Biochemist: The target is a Fur family transcriptional regulator from Finegoldia, with this sequence: MKNEVLLKNGLKITKARKLIISILEKEEDPISAEDLYEIFKKKENSNLSTIYRNLKILKSKEIVEVVCEIDGISYYRLKGKKHKHSIICESCGKIIPIDHCPVEKIEMDLEDKTGFKIDSHNLEFRGICPDCQKKNETK

The starting minibinder is: NVARDRAVVEAAVRLAQRGEVDAAERLLARRLSRYLFRYFARVLKRIRRHPGPRRYRVLFPEFEVEFEIQ

The two are predicted to dock like this:
């Protein structure tokens, strides 16, 4: 999985990059480079400059993103971390990722009704993409 | 709709600048998707816990906002 993300984006697979991605996968909230380094150094020898350099590379490849800055300190997370939903074309197999979770308002309503704190769901859509719709207009 | 989302965020920023952080959070929770709300959540947490002058910038996918709390 981490190898696939790096390779798909044309990046060399390194222990540092894999560990950074692993840490960001586990963090619920965006974290600063210094916070990331504190977790990182428990497992691998490195320095803060190496963390900044790799974050810059991963950001340029849109693998991570800066979510906010507070007094000039950047906070990072995996781009599309909650992006596990897709639309699959049943005709050609094209997969379109969904950038926004469409059920978040529904989850808030359910939390109000049931008192549950909802922290996950599964959603997958299937249909016919625009290109395939054009091919099938004669039916 | 980017323009609508930006307007909601700017309204929430004005509420936070007046010290009405709970009202800002309620506005964001009601009018933004949970996905977009999460971009602001770290900033709301900081404003609540550490009042005083700070500069914030929130980097949404299609726009950003920058503001100060006095």
């Amino acid at each position: 999985m981490k190898n696939e993300v790096l390779l798909k984006n044309g990046l060399k697979i390194t222990k540092a990059r894999k560990l950074i991605i692993s840490i960001l996968e586990k963090e619920e909230d965006p974290i600063s480079a210094e916070d990331l380094y504190e977790i990182f150094k428990k497992k691998e020898n490195s320095n803060l400059s190496t963390i900044y350099r790799n974050l810059k590379i991963l950001k340029s490849k849109e693998i991570v993103e800066v979510v906010c800055e507070i007094d000039g300190i950047s906070y990072y997370r995996l781009k599309g971390k909650k992006h596990k939903h897709s639309i699959i074309c049943e005709s050609c197999g094209k997969i379109i990722p969904i950038d926004h979770c469409p059920v978040e308002k529904i989850e808030m309503d359910l939390e109000d009704k049931t008192g549950f704190k909802i922290d996950s769901h599964n959603l997958e859509f299937r249909g016919i993409c625009p290109d395939c719709q054009k091919k099938n207009e004669t039916k | 709709n980017v323009a609508r989302d930006r307007a909601v965020v700017e309204a929430a920023v004005r509420l936070a600048q007046r010290g009405e952080v709970d009202a800002a959070e309620r506005l964001l929770a009601r009018r933004l998707s949970r996905y977009l709300f999460r971009y602001f959540a770290r900033v709301l947490k900081r404003i609540r816990r550490h009042p005083g002058p700070r500069r914030y910038r929130v980097l949404f996918p299609e726009f950003e906002v920058e503001f100060e709390i006095q």

All structures and binding effects discussed here are predicted by computation rather than measured.

What does Tyr56Leu, in the binder's first strand, do?

Structural biologist: Predicted affinity falls sharply. Tyr56 rests against the target's Ile70, and with leucine the model cannot place the binder reliably. Leucine is hydrophobic too, so the broad aromatic ring may be what suits this spot.

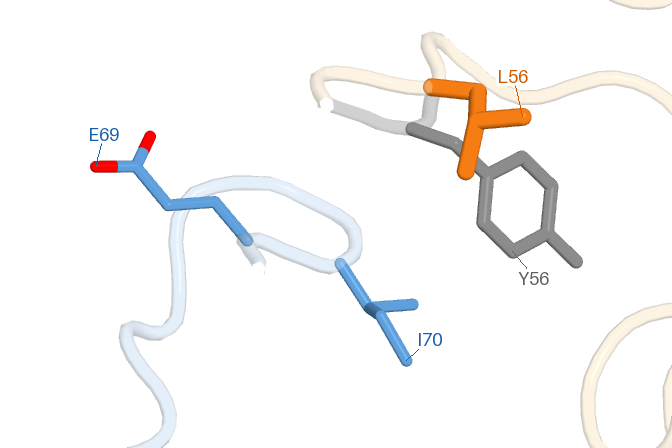
Tyr56Leu beside target Glu69 and Ile70, with the old side chain gray, the new one orange and target residues blue. Throughout, dashed lines are the polar contacts of just the one model drawn; the text follows the consensus of the predictions, so the two can differ.

Biochemist: What about its neighbour, with Arg57Asn?

Structural biologist: Computed binding goes down steeply. Arg57 pairs its backbone with that of the target's Glu69, while its side chain lies along the glutamate and forms a salt bridge. The mutant has no dependable binding position, probably because short, neutral asparagine supplies neither the reach nor the charge.

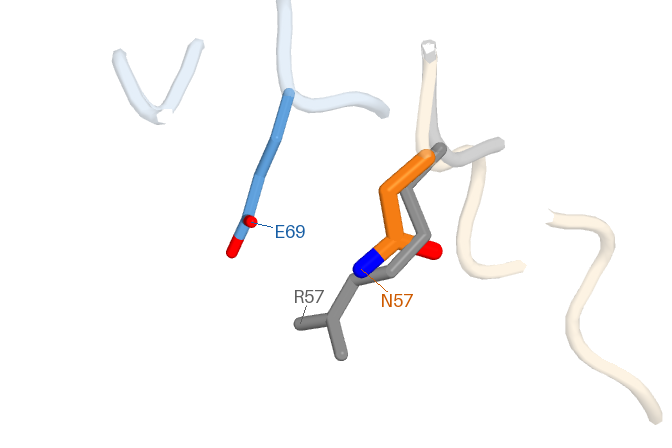
Arg57Asn, shown with target Glu69.

Biochemist: How does Ser33Arg fare, in the loop before the binder's third helix?

Structural biologist: Predicted affinity is essentially unchanged. Neither serine nor arginine keeps a lasting contact with the target, so the added charge seems to find no partner. The starting design remains the parent.

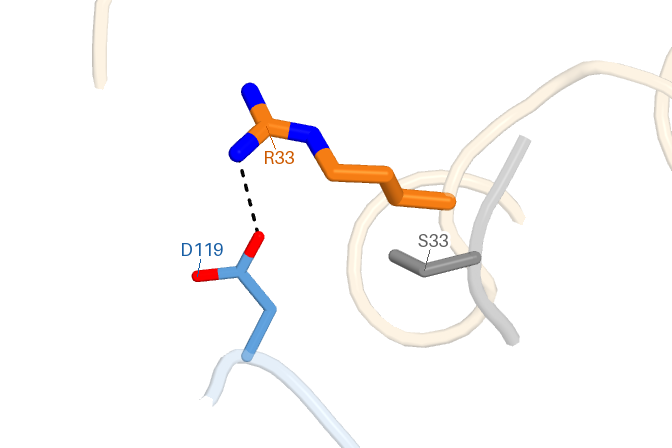
Ser33Arg, shown with target Asp119.

Biochemist: And Leu59Val, back on the strand?

Structural biologist: The modelled interface deteriorates badly. Leu59 nestles against the target's Val66 and Val67 and pairs with the Val67 backbone, whereas the mutant cannot be placed with confidence. Valine generally suits strands, but it may be too short to cover this hydrophobic patch.

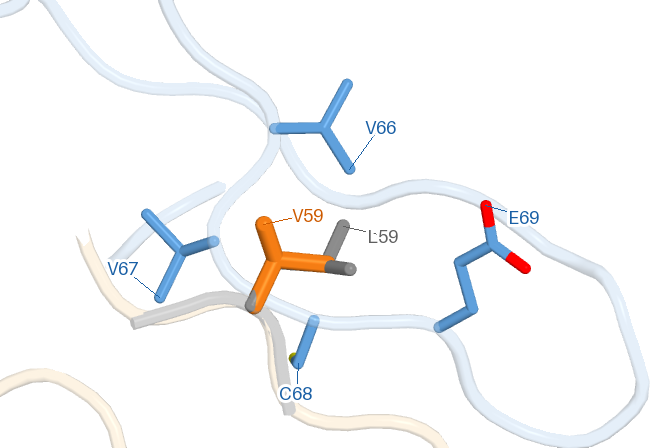
Leu59Val alongside target Val66, Val67, Cys68 and Glu69.

Biochemist: What happens with Leu36Thr, in the third helix?

Structural biologist: It is predicted to diminish binding. Neither residue steadily touches the target, yet the binder shifts. Its Tyr39 loses target Glu65 and its Arg42 leaves Cys68, despite new contacts from its Tyr35, Arg42 and Arg46 to target Arg77, Asp29 and Tyr75, respectively. Threonine branches close to the backbone and may unsettle the helix.

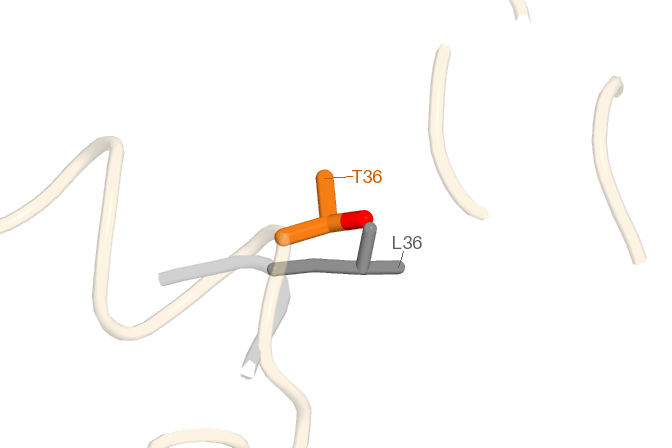
Leu36Thr, with no target residue near enough to draw.

Biochemist: Further along that helix, what does Lys45Tyr do?

Structural biologist: This mutant is less likely to bind, by the model. Lys45 forms a salt bridge with the target's Asp29, and with tyrosine the binder's placement becomes uncertain. Losing the positive charge opposite that aspartate is the likely cause.

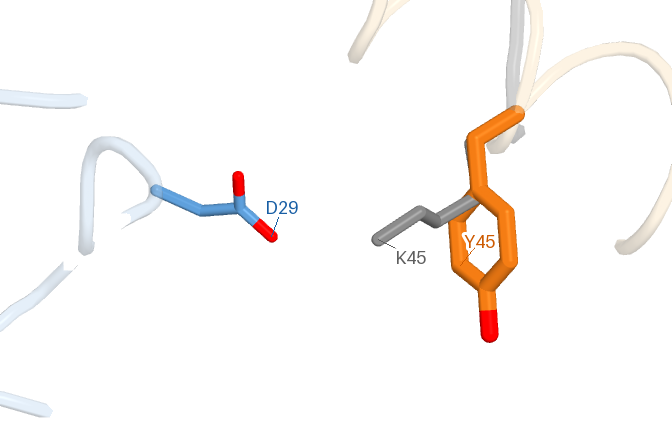
Lys45Tyr, shown with target Asp29.

Biochemist: What about Leu36Gln?

Structural biologist: Predicted affinity rises, and this mutant becomes the parent. Like leucine, glutamine makes no persistent target contact, so the contacts don't explain the gain. Perhaps the position prefers a polar residue that is comfortable in a helix, which would separate glutamine from both leucine and threonine.

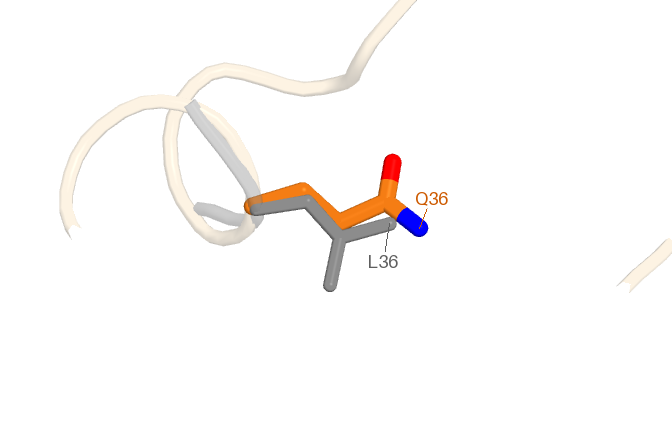
Leu36Gln, with no target residue within drawing range.

Biochemist: And Arg38Ser, in the same helix?

Structural biologist: The modelled interface improves. Arg38 only grazes the target's Arg77, whereas serine hydrogen-bonds to it. A small hydroxyl plausibly suits that positive neighbour better than another bulky positive group. Elsewhere, binder Arg30 gains a backbone hydrogen bond to target Arg126, and binder Arg34 settles against target Ser86. The parent now carries both Leu36Gln and Arg38Ser.

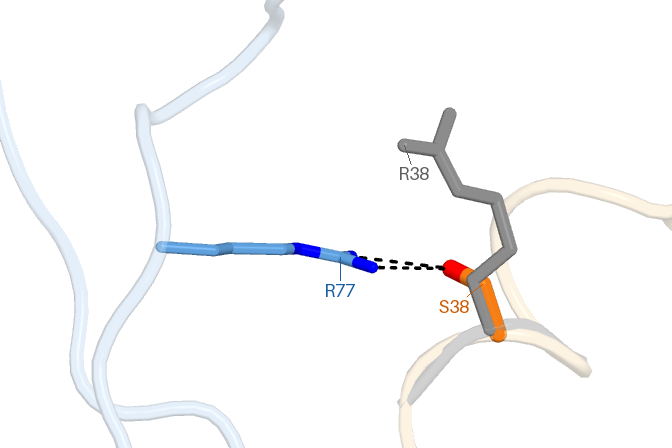
Arg38Ser, shown with target Arg77.

Biochemist: How does Leu32Val, in the loop, compare with that parent?

Structural biologist: Computed binding goes down a long way. Leu32 has a backbone hydrogen bond to the target's Arg126, while valine holds no stable contact. The binder's Arg34, Ser38 and Tyr39 also lose contacts with target Ser86, Arg77 and Glu65, respectively, although its Arg42 gains a salt bridge to Asp29 and its Leu59 adds packing against Val67. Valine may reshape the loop and disturb the helix that follows.

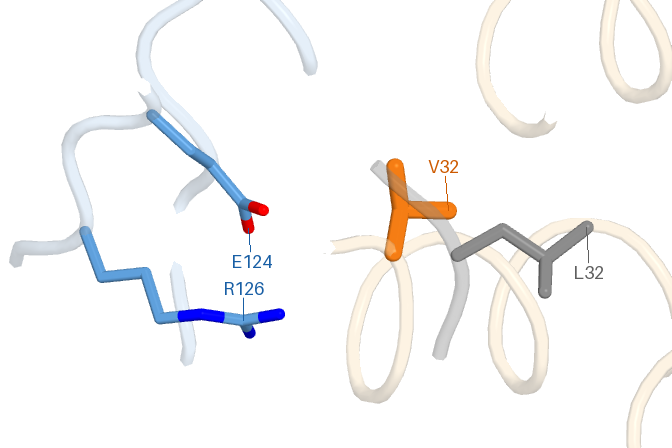
Leu32Val near target Glu124 and Arg126.

Biochemist: What does Arg34Pro do at the start of the third helix?

Structural biologist: Predicted affinity stays about level, so the parent is kept. Arginine lies against the target's Ser86, while proline meets Asp99 and His100 as the binder shifts. Binder Arg30 also loses its bond to target Arg126. The changes may offset each other, and proline is often tolerated where a helix begins.

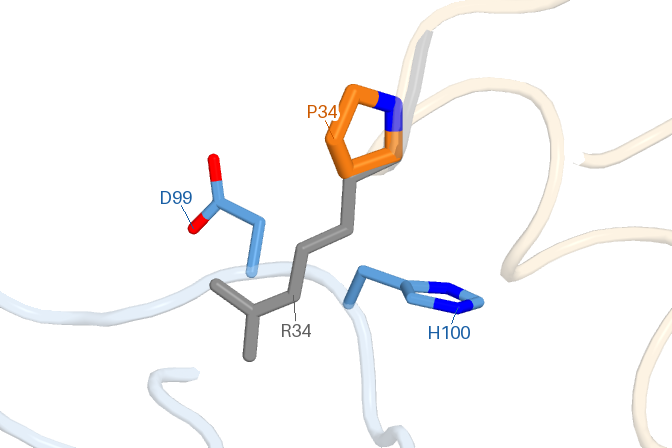
Arg34Pro with target Asp99 and His100.

Biochemist: And Arg54Glu, on the strand?

Structural biologist: It is predicted to diminish binding greatly. Both side chains lie against the target's Asp71, but glutamate brings a negative charge up to another, so repulsion is the likely explanation. Binder Arg34 also leaves target Ser86, and binder Arg46 loses its hydrogen bond to target Tyr75.

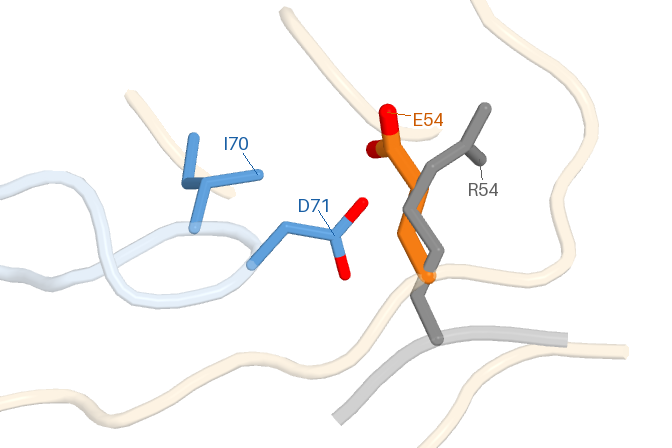
Arg54Glu beside target Ile70 and Asp71.

Biochemist: In the second helix, what comes of Arg30Met?

Structural biologist: Computed binding hardly moves. Methionine keeps the backbone hydrogen bond to the target's Arg126, which suggests that this contact doesn't need the binder's arginine side chain. The mutation is not carried forward.

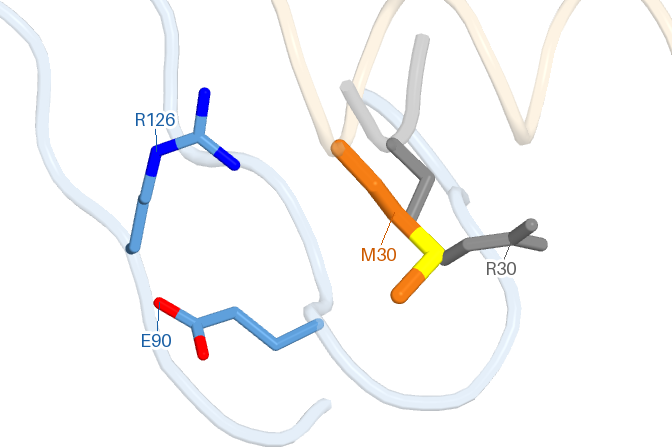
Arg30Met with target Glu90 and Arg126.

Biochemist: What about Ser33Thr in the loop?

Structural biologist: The modelled interface is about as good as the parent's. Serine brushes the target's Glu124 and Arg126, while threonine brushes Asn122 instead. Such marginal contacts seem to count for little, and serine stays.

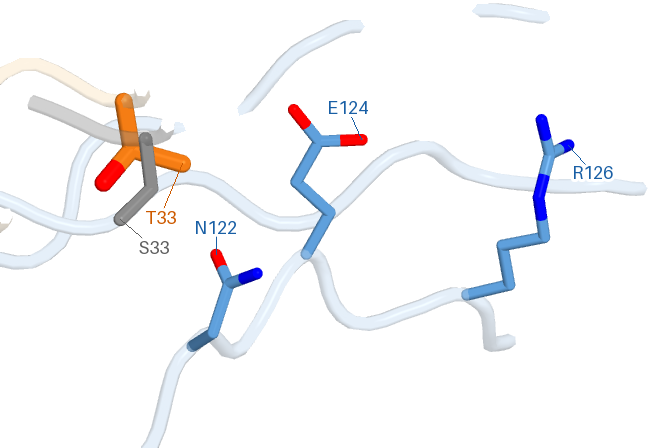
Ser33Thr with target Asn122, Glu124 and Arg126.

Biochemist: And Ser33Pro at the same position?

Structural biologist: Predicted affinity falls. Proline keeps a faint touch on the target's Glu124 and loses the one on Arg126, which hardly explains the result. Since arginine and threonine are tolerated here, proline's rigid backbone may restrict the loop's shape.

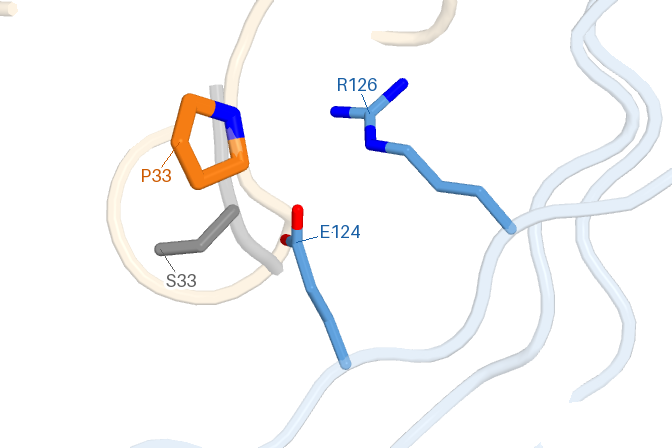
Ser33Pro near target Glu124 and Arg126.

Biochemist: How does Arg30Gln fare?

Structural biologist: By the model, it is about as likely to bind as the parent, which stays. The binder shifts, losing the bond from position 30 to target Arg126 and the contact of its Arg34 with Ser86, while its Tyr35 comes to rest on target Lys82. The lost contacts therefore look replaceable.

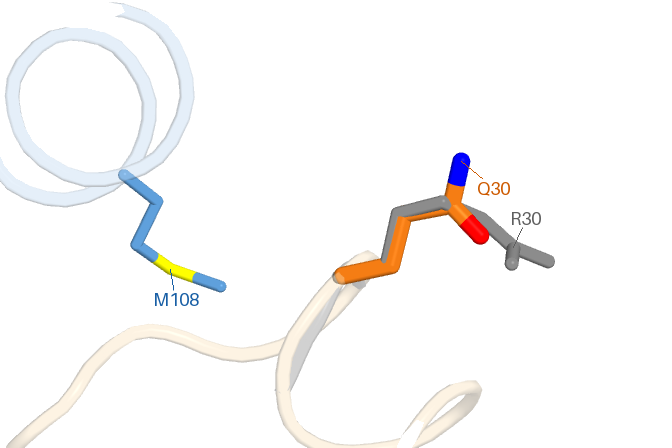
Arg30Gln, shown with target Met108.

Biochemist: What does Tyr35Glu do, early in the third helix?

Structural biologist: It leaves computed binding much the same and is not kept. Tyrosine skims the target's Glu65 and Arg77, whereas glutamate lies against Lys82 and forms a salt bridge with it. The binder shifts, however, and its Arg30 and Arg34 let go of target Arg126 and Ser86, possibly cancelling the benefit.

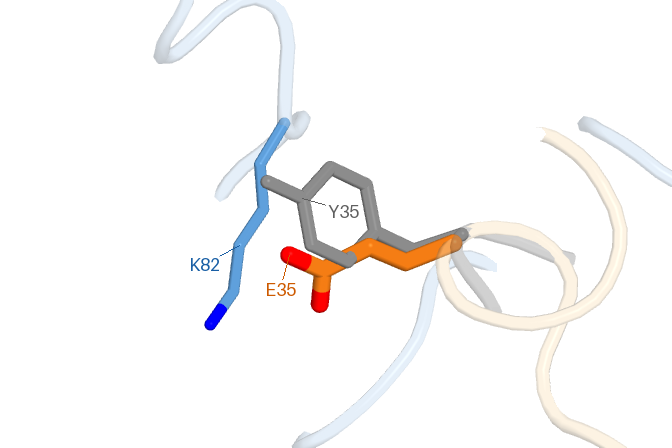
Tyr35Glu, shown with target Lys82.

Biochemist: And Ala29Tyr, in the second helix?

Structural biologist: Predicted affinity holds steady, and alanine stays. It sits at the fringe of the target's Ile88, Gly93 and Arg126, while tyrosine only just reaches Ser86. The larger ring apparently finds no pocket to fill.

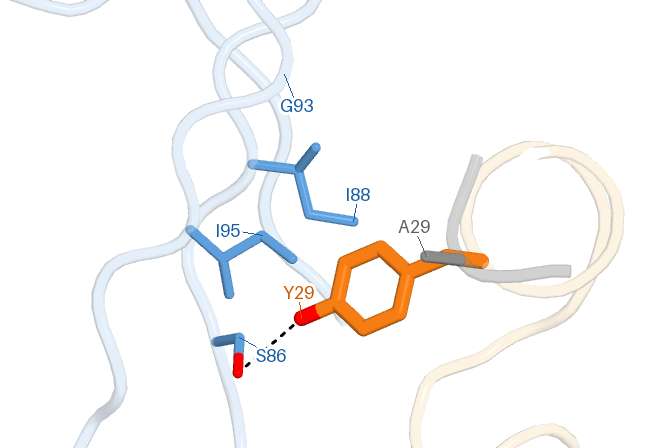
Ala29Tyr with target Ser86, Ile88, Gly93 and Ile95.

Biochemist: What about Arg31Lys, in that helix too?

Structural biologist: The modelled interface shows no real change. Arginine has only a glancing contact with the target's Arg126 and lysine has no consistent one, so there is probably little to lose.

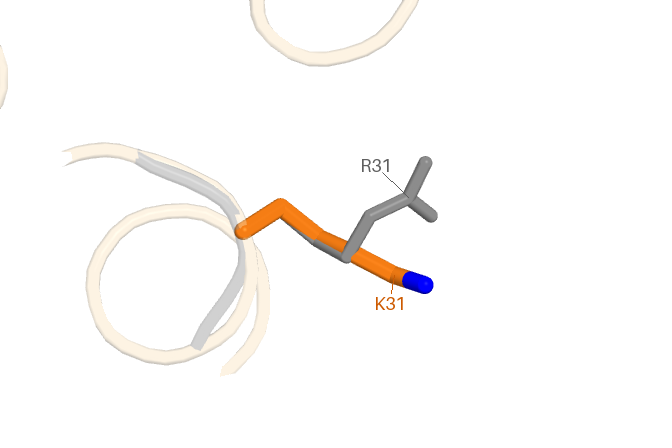
Arg31Lys, with no target residue close enough to show.

Biochemist: Which design comes out best overall?

Structural biologist: The one carrying Leu36Gln and Arg38Ser. Its predicted binding is far better than the starting design's, and its interface is modelled with confidence. Its sequence is: NVARDRAVVEAAVRLAQRGEVDAAERLLARRLSRYQFSYFARVLKRIRRHPGPRRYRVLFPEFEVEFEIQ

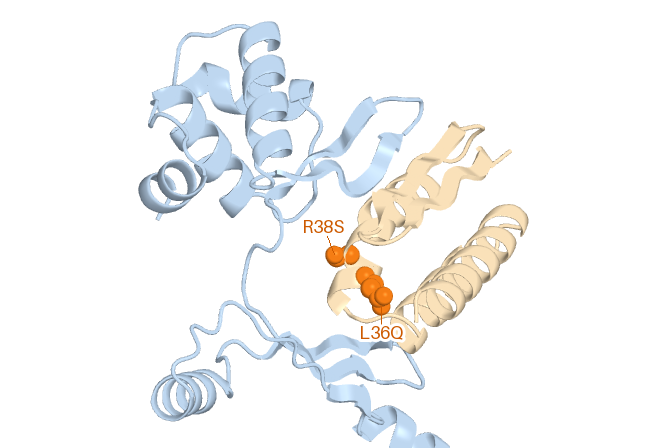
The whole final complex, with the target pale blue, the binder pale orange and the Leu36Gln and Arg38Ser side chains as orange spheres.

Biochemist: So what does this target want from a binder?

Structural biologist: The predictions favor a binder strand that pairs backbone to backbone with the target's Val67, Glu69 and Asp71. Along it, they prefer arginines at 54 and 57 facing target Asp71 and Glu69, an aromatic ring at 56 against Ile70, and leucine at 59 against Val66.

The binder's third helix supplies the other main surface. Its Lys45 offers a positive charge to target Asp29, and a small hydrogen-bonding residue at 38 suits target Arg77. Its Tyr39, Arg42, Val43 and Arg46 cover the patch around target Glu65, Val67, Cys68, Ile70 and Tyr75, although no mutant tests them directly. Glutamine is favored at binder position 36 and leucine at 32, perhaps for their effects on local shape, while 29, 30, 31, 34 and 35 tolerate the substitutions tried.

For predicted binding, the things to avoid in the binder are a negative charge at 54, removing the positive charge at 45 or 57, smaller side chains at 56 or 59, and residues that may strain the backbone: valine at 32, proline at 33 and threonine at 36.